# Mutating a minibinder against RNA polymerase subunit Rpo5

The target was DNA-directed RNA polymerase subunit Rpo5 from the TACK group.

Target sequence: MKKKIDILEHELVPKHEVLDPKEAAEVLKNLGLHPWQLPWISIDDPVVKAIGAKPGDIVRIYRKSPTAGTSIAYRYVVVDVTKKTEA

Starting binder sequence: NSPEEEEKDDEYLALFKASRFIAKVLSAKEFKLFNMRLGRILKKMVKEGMSEEEFLNLIFKEVEIKDKKTKKKIRKYFKKNNIHKKIYKLYKSQ

Modelled complex:
């Protein structure tokens, strides 16, 4: 049985998850940030699509480092007009 | 009267929901501008003590929102959910 590479479980792709509203609010409160102050991730990102994230969602990214262990990053989902509207 | 009733939701939860609403009503171009410029808009609002209407008009100008229906939707949502007040409280406490 051949298994397609699941982008969500690929070793080179960090784990991504969409935060529910309560969890998103708690993260923002702890960071002292408004949602739009987070770094961006495009709605067209393959992983964003795979997890079903929508514009305005917050995505948590788990990154593993050989030297630092696990680190967590947060991204704000936006619509990336540069991919669609290069006119 | 219970002011807490109007702020029953966590301010951060309300602002997160507001960001989701904005993402739905703005075009991709407007949403990008909103996110790029909102930081300076909020700092100016607090520094100058802007009313809700002054705040909304600054958003519309800076984000280059021209569509009247879009402006109406945003105005209605911000008023209904006390977004100006909630942002002001969080920004002043920083």
């Amino acid at each position: 049985m051949k298994k397609k590479i699941d982008i969500l479980e690929h070793e080179l792709v960090p784990k991504h998850e969409v935060l529910d509203p309560k969890e998103a609010a708690e993260v923002l409160k702890n960071l002292g940030l408004h949602p739009w102050q987070l770094p961006w991730i495009s709605i067209d990102d393959p992983v964003v699509k795979a997890i079903g994230a929508k514009p305005g969602d917050i995505v948590r990214i788990y990154r593993k480092s050989p030297t630092a262990g696990t680190s967590i990053a947060y991204r704000y989902v936006v619509v990336d007009v540069t991919k669609k509207t290069e006119a | 009267n219970s002011p807490e009733e109007e702020e029953k939701d966590d301010e951060y939860l309300a602002l997160f929901k507001a960001s989701r609403f904005i993402a739905k009503v703005l075009s991709a171009k407007e949403f990008k501008l909103f996110n790029m410029r909102l930081g300076r808009i909020l700092k100016k609002m607090v520094k100058e003590g802007m009313s809700e209407e002054e705040f909304l008009n600054l958003i519309f100008k800076e984000v280059e929102i021209k569509d009247k229906k879009t402006k109406k939707k945003i105005r209605k949502y911000f008023k209904k959910n006390n977004i100006h007040k909630k942002i002001y409280k969080l920004y002043k406490s920083q």

All structures and all shifts in binding described here came from computation, not from experiment.

## 1. Position 36

Changing the binder's methionine 36 to isoleucine left predicted binding about the same. Met36, on helix 2, had rested against the target's Trp40, which the shorter, branched isoleucine only grazed. That contact seemed to contribute little, and the starting design remained the running best.

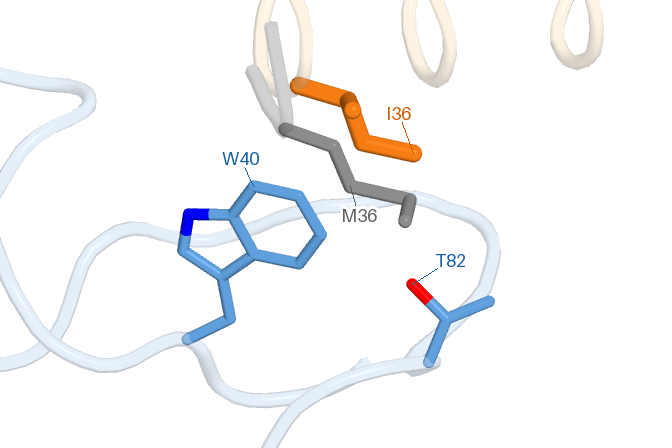
Methionine 36 (gray) to isoleucine (orange), with the target's Trp40 and Thr82 in blue. Throughout, dashed lines are the polar contacts of just the one model drawn; only those that persist from model to model count as bonds in the text.

## 2. Position 16

The mutant taking phenylalanine 16 to tryptophan was predicted to bind more weakly. From helix 1, Phe16 had reached into a nonpolar patch formed by the target's Pro21, Ala24, Leu28 and Ile58. The mutant could not be placed reliably, so its contacts were unknown, but tryptophan's double ring may have been too bulky for the site.

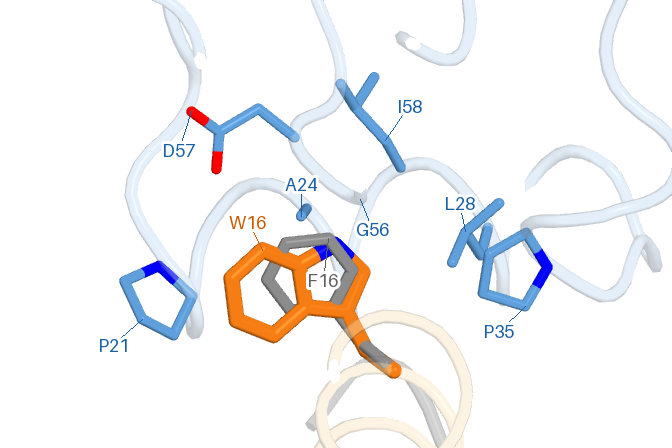
Phenylalanine 16 to tryptophan, among target residues including Pro21, Ala24, Leu28 and Ile58.

## 3. Position 19

Mutating serine 19 to proline gave a predicted loss. Ser19 had lain against the target's Pro35 and Trp36, and no dependable model of the new complex emerged. Proline lacks the backbone hydrogen needed for helical hydrogen bonding, so it probably distorted helix 1 where it met the target.

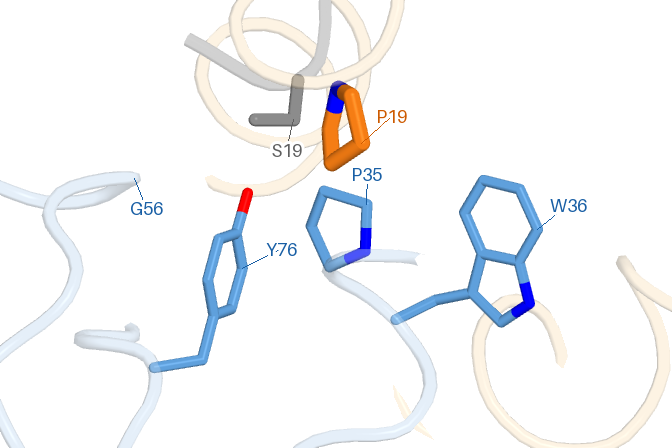
Serine 19 to proline, with the target's Pro35, Trp36, Gly56 and Tyr76.

## 4. Positions 28 and 29

Two helix 2 mutations, alanine 28 to arginine and lysine 29 to valine, together scored level with the running best. Arg28 touched the target's Val79 just as alanine had, finding no new partner despite its length. Binder position 29 made no lasting contact in either form. Neither mutation was kept.

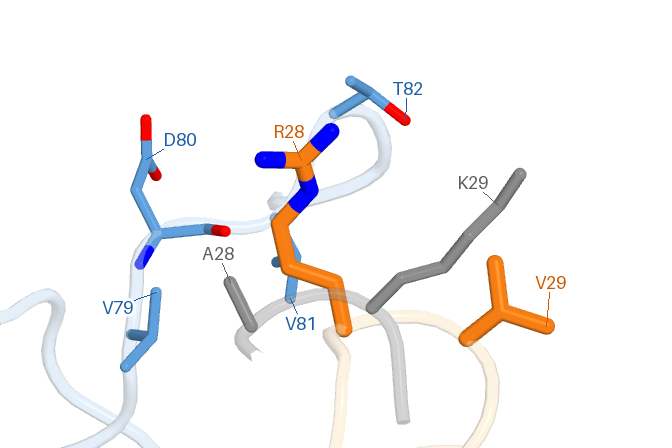
Alanine 28 to arginine and lysine 29 to valine, with the target's Val79, Asp80, Val81 and Thr82.

## 5. Position 38

The mutation of leucine 38 to phenylalanine made no clear difference to predicted binding. Both side chains leaned on the target's Trp36 from helix 2. In the mutant, the binder's Phe34 also met Trp36 and its Leu42 met the target's His34, yet these added contacts did not lift the rank.

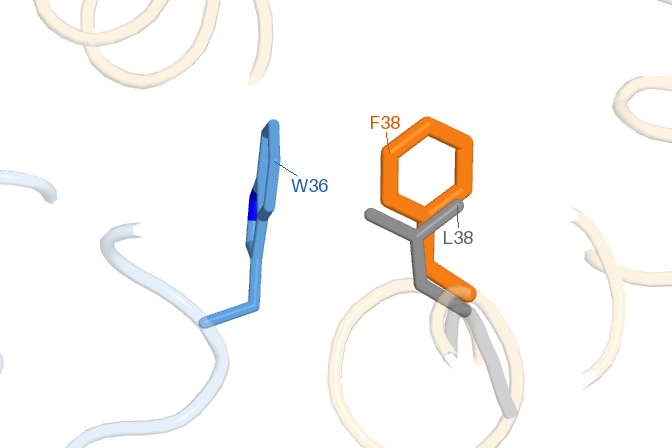
Leucine 38 to phenylalanine, beside the target's Trp36.

## 6. Position 31

With phenylalanine 31 changed to leucine, the design ranked about the same. This helix 2 position traded contact with the target's Tyr76 for Val79. Meanwhile, binder Phe34 reached target Trp36, and binder Met36 parted from target Trp40. The exchanges may have balanced out.

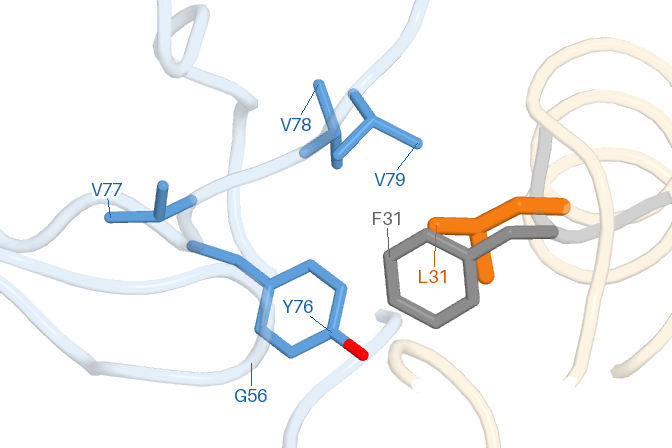
Phenylalanine 31 to leucine, with target residues including Tyr76 and Val79.

## 7. Positions 20 and 38

Combining arginine 20 to proline with leucine 38 to valine produced a large predicted loss. Arg20 had lain along the target's Gly56 and Asp57, forming a salt bridge with the latter, while Leu38 had touched the target's Trp36. The mutant's binding geometry was uncertain. Proline removed a charge and could have bent helix 1, and valine had less reach than leucine, but their effects could not be separated.

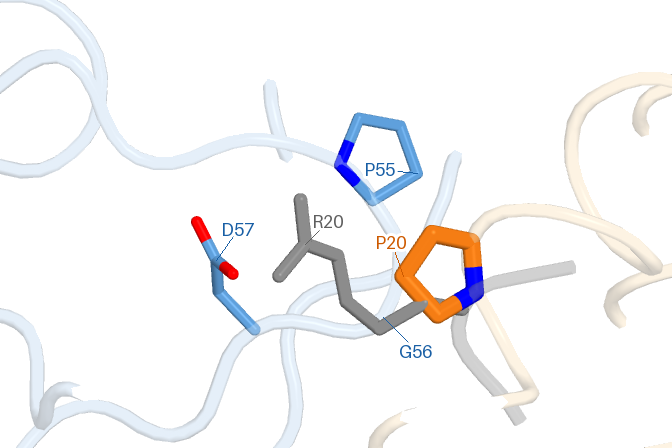
Arginine 20 to proline, laid onto the earlier design's pose, with the target's Pro55, Gly56 and Asp57.

## 8. Position 91

Predicted binding held steady on changing tyrosine 91 to arginine. Tyr91, on helix 5, had sat against the target's His34, whereas arginine only brushed His34 and Gln37. The aromatic ring appeared dispensable, though replacing it brought no benefit.

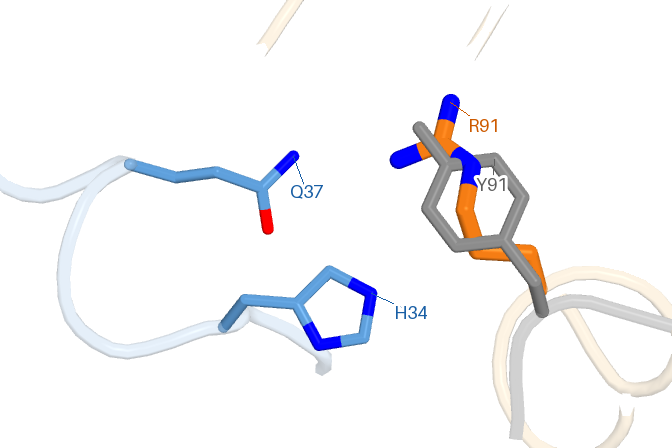
Tyrosine 91 to arginine, with the target's His34 and Gln37.

## 9. Position 28

The mutant carrying alanine 28 to asparagine roughly tied with the running best. Asn28 preserved the contact with the target's Val79, while binder Met36 lost touch with target Trp40. With alanine, arginine and asparagine all accommodated, position 28 looked tolerant of size and polarity.

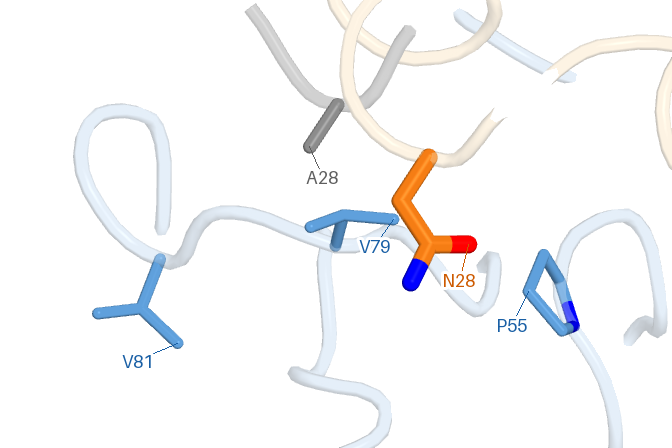
Alanine 28 to asparagine, with the target's Pro55, Val79 and Val81.

## 10. Position 20

Predicted binding was weaker after mutating arginine 20 to glutamate. No trustworthy arrangement of the complex was found, but the charge reversal offered a likely reason: glutamate could not replace the salt bridge to the target's Asp57 and might have repelled it. Because glutamate suits helices, the loss suggested that the side chain itself mattered here. The starting design was still the running best.

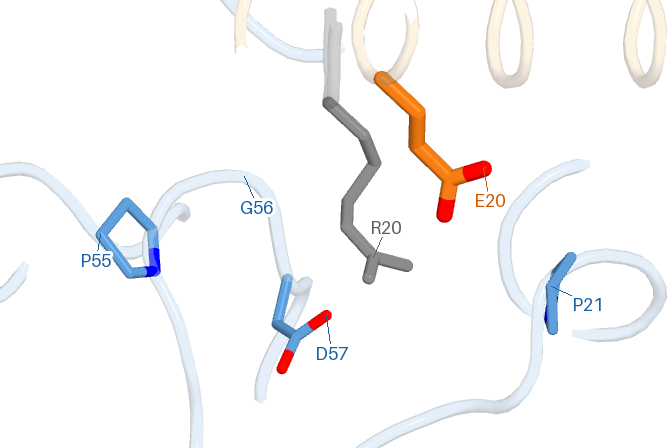
Arginine 20 to glutamate, with the target's Pro21, Pro55, Gly56 and Asp57.

## 11. Position 39

Changing glycine 39 to aspartate brought a predicted gain, and this mutant became the running best. Glycine, having no side chain, had made no stable contact from helix 2. Asp39 hydrogen-bonded to the target's Trp36 and Gln37 and nestled against Gln37. Its carboxylate, a good acceptor, plausibly satisfied donors that the binder had left unused. Elsewhere, binder Glu5 gained a backbone hydrogen bond with target Lys29, and binder Ser19 lost contact with target Pro35.

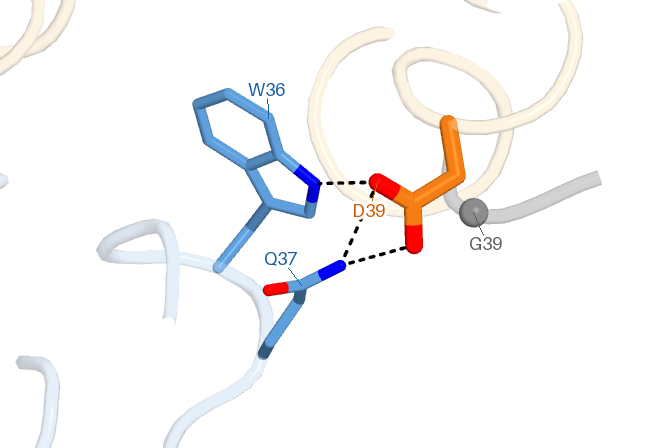
Glycine 39 to aspartate, with the target's Trp36 and Gln37.

## 12. Positions 16 and 31

A mutant pairing phenylalanine 16 to tyrosine with phenylalanine 31 to arginine scored far below the running best. Phe16 had occupied the target's patch around Leu28 and Ile58, and Phe31 had covered the target's Pro55 and Tyr76. Both mutations put polar groups at largely nonpolar contacts, where burying a charge can be especially costly. With no credible model of the complex, this mutant could not show which was responsible.

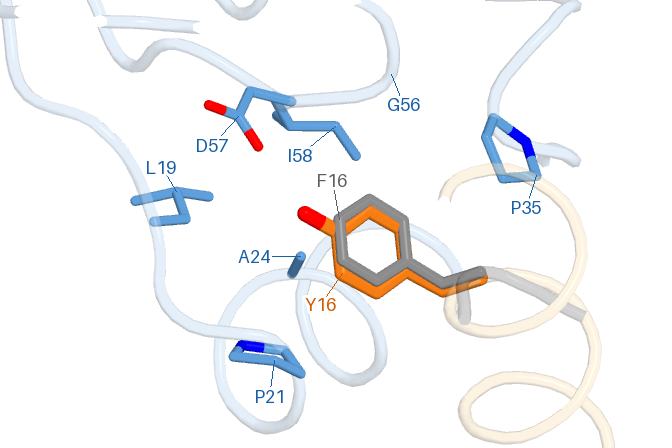
Phenylalanine 16 to tyrosine, with target residues including Pro21, Ala24, Pro35 and Ile58.

## 13. Position 38

With leucine 38 mutated to methionine, the design was predicted to bind far more tightly and became the running best, retaining Asp39. Met38 pressed on the target's Trp36, as leucine had. Binder Phe34 joined it there, binder Leu42 met target His34, and binder Arg40 formed a salt bridge with target Glu86. The binder's Glu5 and Lys32 lost their contacts with the target's Lys29 and Thr82, respectively.

Flexible, unbranched methionine may have let helix 2 settle better around Trp36. However, phenylalanine had drawn in Phe34 and Leu42 on the starting design without benefit, so the contacts did not fully explain the size of the gain.

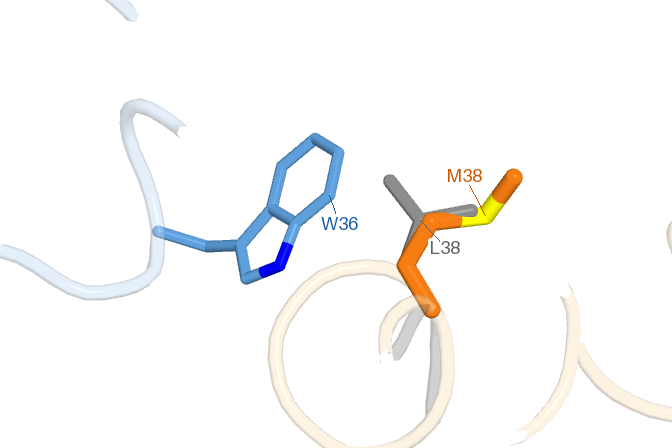
Leucine 38 to methionine, beside the target's Trp36.

## 14. Position 40

Taking arginine 40 to methionine left the rank essentially unchanged. The salt bridge from helix 2 to the target's Glu86 disappeared, and Met40 found no regular partner. That bridge was therefore unlikely to have driven the previous gain; charge pairs exposed to water often add little. Arg40 stayed.

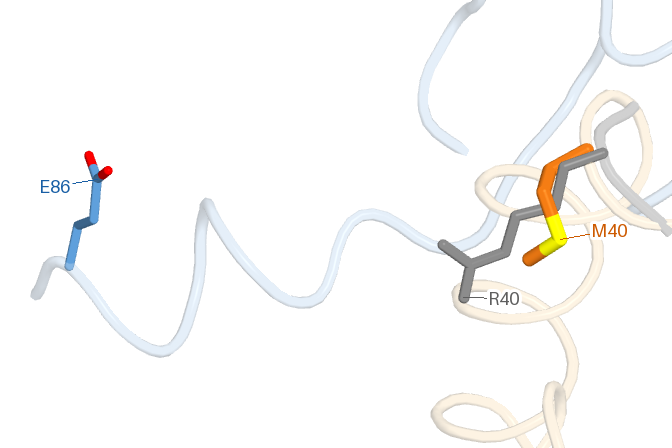
Arginine 40 to methionine, with the target's Glu86.

## 15. Positions 9 and 91

Together, aspartate 9 to leucine and tyrosine 91 to valine ranked higher, and both joined the running best. On helix 1, Asp9 had touched the target's Lys29 and formed a salt bridge with it. Leu9 instead spread across the target's Ala25, Glu26 and Lys29; even charged residues offer carbon atoms for nonpolar packing. Binder position 91 only skimmed target His34, before and after.

Binder Lys8 also reached target Lys29, and binder Leu15 met target His34 and Pro35, while the binder's Arg40 bridge and Leu42 contact with His34 were lost. Broader packing along helix 1 was a plausible cause, but neither mutation was tested alone.

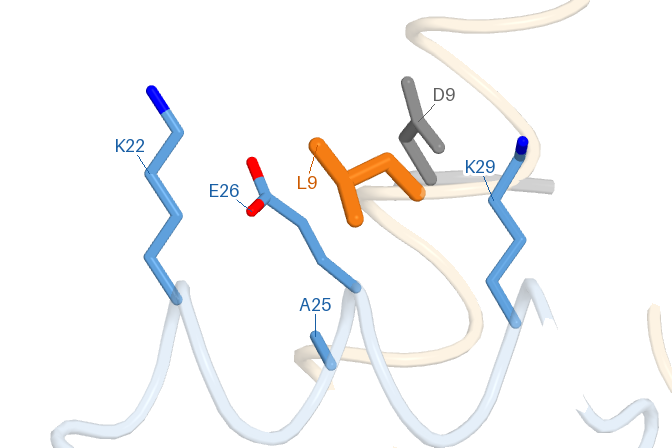
Aspartate 9 to leucine, with the target's Lys22, Ala25, Glu26 and Lys29.

## 16. Position 16

On its own, phenylalanine 16 to tyrosine scored about even with the running best and was not kept. Tyr16 retained the contacts with the target's Pro21, Ala24, Leu28 and Ile58, added Pro35, and hydrogen-bonded to the backbone of Ile58. Binder Arg20 slipped off target Gly56. The new bond may only have repaid the cost of taking the hydroxyl out of water. This cast suspicion on Arg31, or the combination, in mutant 12, although the binder had changed since then.

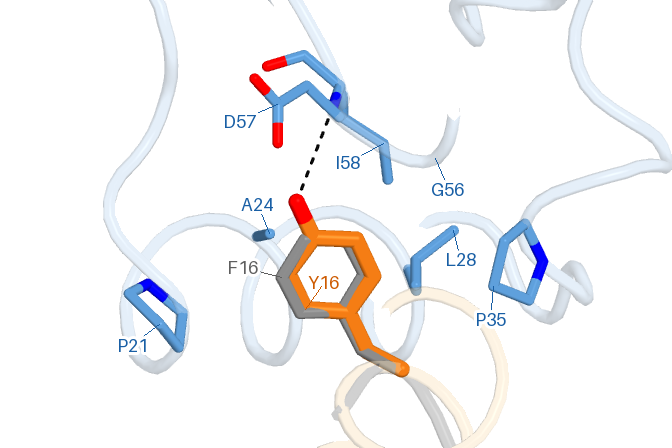
Phenylalanine 16 to tyrosine, among target residues including Pro21, Leu28, Pro35 and Ile58.

## 17. Position 39

The mutant with aspartate 39 changed to isoleucine ranked lower. In the running best, Asp39 hydrogen-bonded to the target's His34, Trp36 and Gln37. Isoleucine still touched Trp36 and Gln37 but made none of those bonds, and a hydrogen bond from binder Lys32 to target Thr82 also vanished. Aspartate's value thus seemed to lie in its polar chemistry more than in filling space.

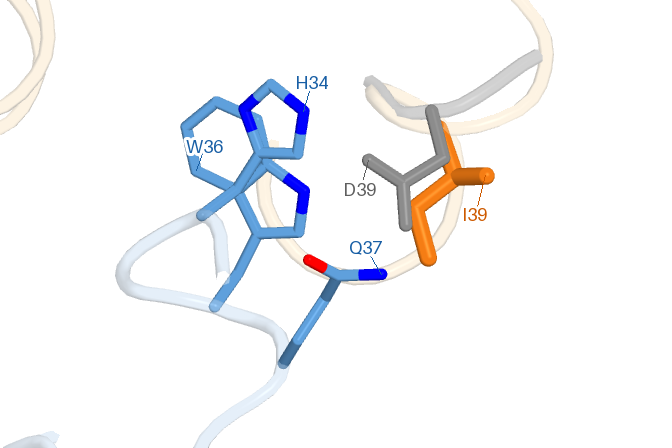
Aspartate 39 to isoleucine, with the target's His34, Trp36 and Gln37.

## 18. Positions 5 and 16

After glutamate 5 to asparagine and phenylalanine 16 to lysine, predicted binding was far weaker. The complex could not be modelled with confidence. Glu5 had scarcely reached the target's Lys29, whereas Phe16 had filled the target's nonpolar patch. Exchanging that ring for a charge was the likelier cause, though the pair did not isolate it.

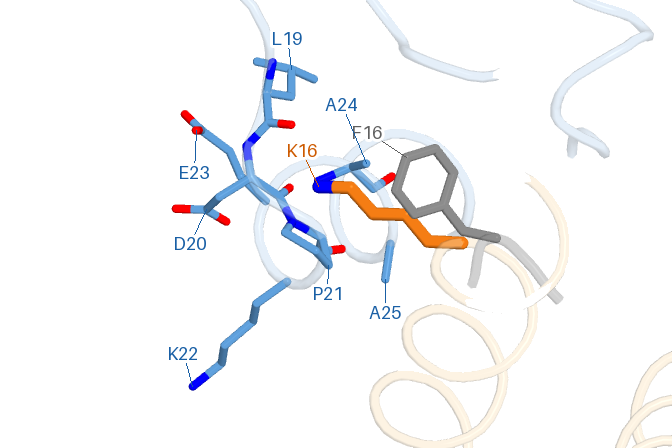
Phenylalanine 16 to lysine, laid onto the earlier design's pose, with target residues including Pro21, Ala24 and Ala25.

## 19. Position 5

Mutating glutamate 5 to threonine had no appreciable effect on predicted binding. Near the start of helix 1, either side chain made only glancing contact with the target's Lys29, so the negative charge appeared unnecessary. The running best stood.

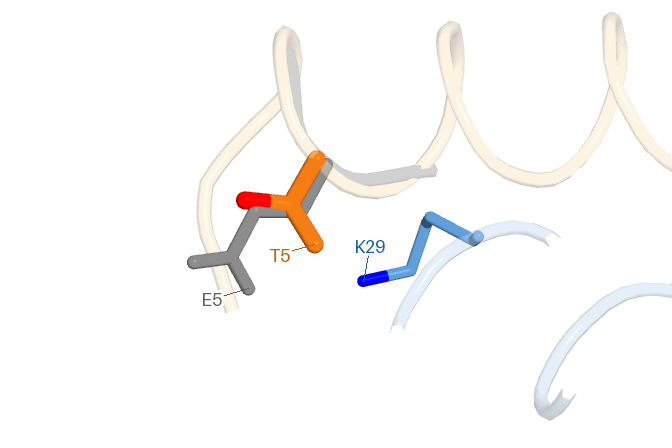
Glutamate 5 to threonine, with the target's Lys29.

## The overall best and what the predictions favored

Mutant 15 was the overall best. It carried aspartate 9 to leucine, leucine 38 to methionine, glycine 39 to aspartate and tyrosine 91 to valine. It was predicted to bind far more tightly than the starting design, through a confidently modelled interface.

Final binder sequence: NSPEEEEKLDEYLALFKASRFIAKVLSAKEFKLFNMRMDRILKKMVKEGMSEEEFLNLIFKEVEIKDKKTKKKIRKYFKKNNIHKKIYKLVKSQ

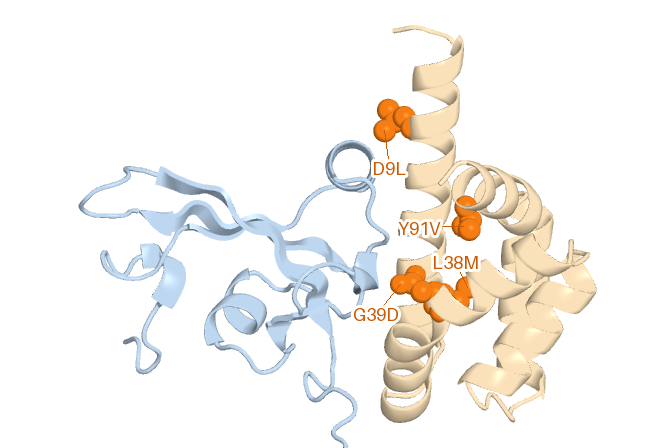
The final complex, with the target pale blue, the binder pale orange and side chains that differ from the start as orange spheres.

On binder helix 1, the predictions favored phenylalanine or tyrosine at position 16, against the target's Pro21, Ala24, Leu28 and Ile58, and arginine at 20, opposite the target's Asp57. The binder's Leu9, Tyr12 and Leu13 extended the packing around target Ala25, though their individual worth was untested.

On helix 2, they favored surrounding the target's Trp36, with flexible, nonpolar methionine at 38 and hydrogen-bonding aspartate at 39, which also engaged target His34 and Gln37. Binder position 31 accepted phenylalanine or leucine, while positions 5, 28, 29, 36, 40 and 91 appeared tolerant.

The changes to avoid were proline within helix 1, tryptophan at 16, a negative charge at 20, loss of the hydrogen bonds at 39 and, on the less certain evidence of double mutants, a positive charge at 16 or 31.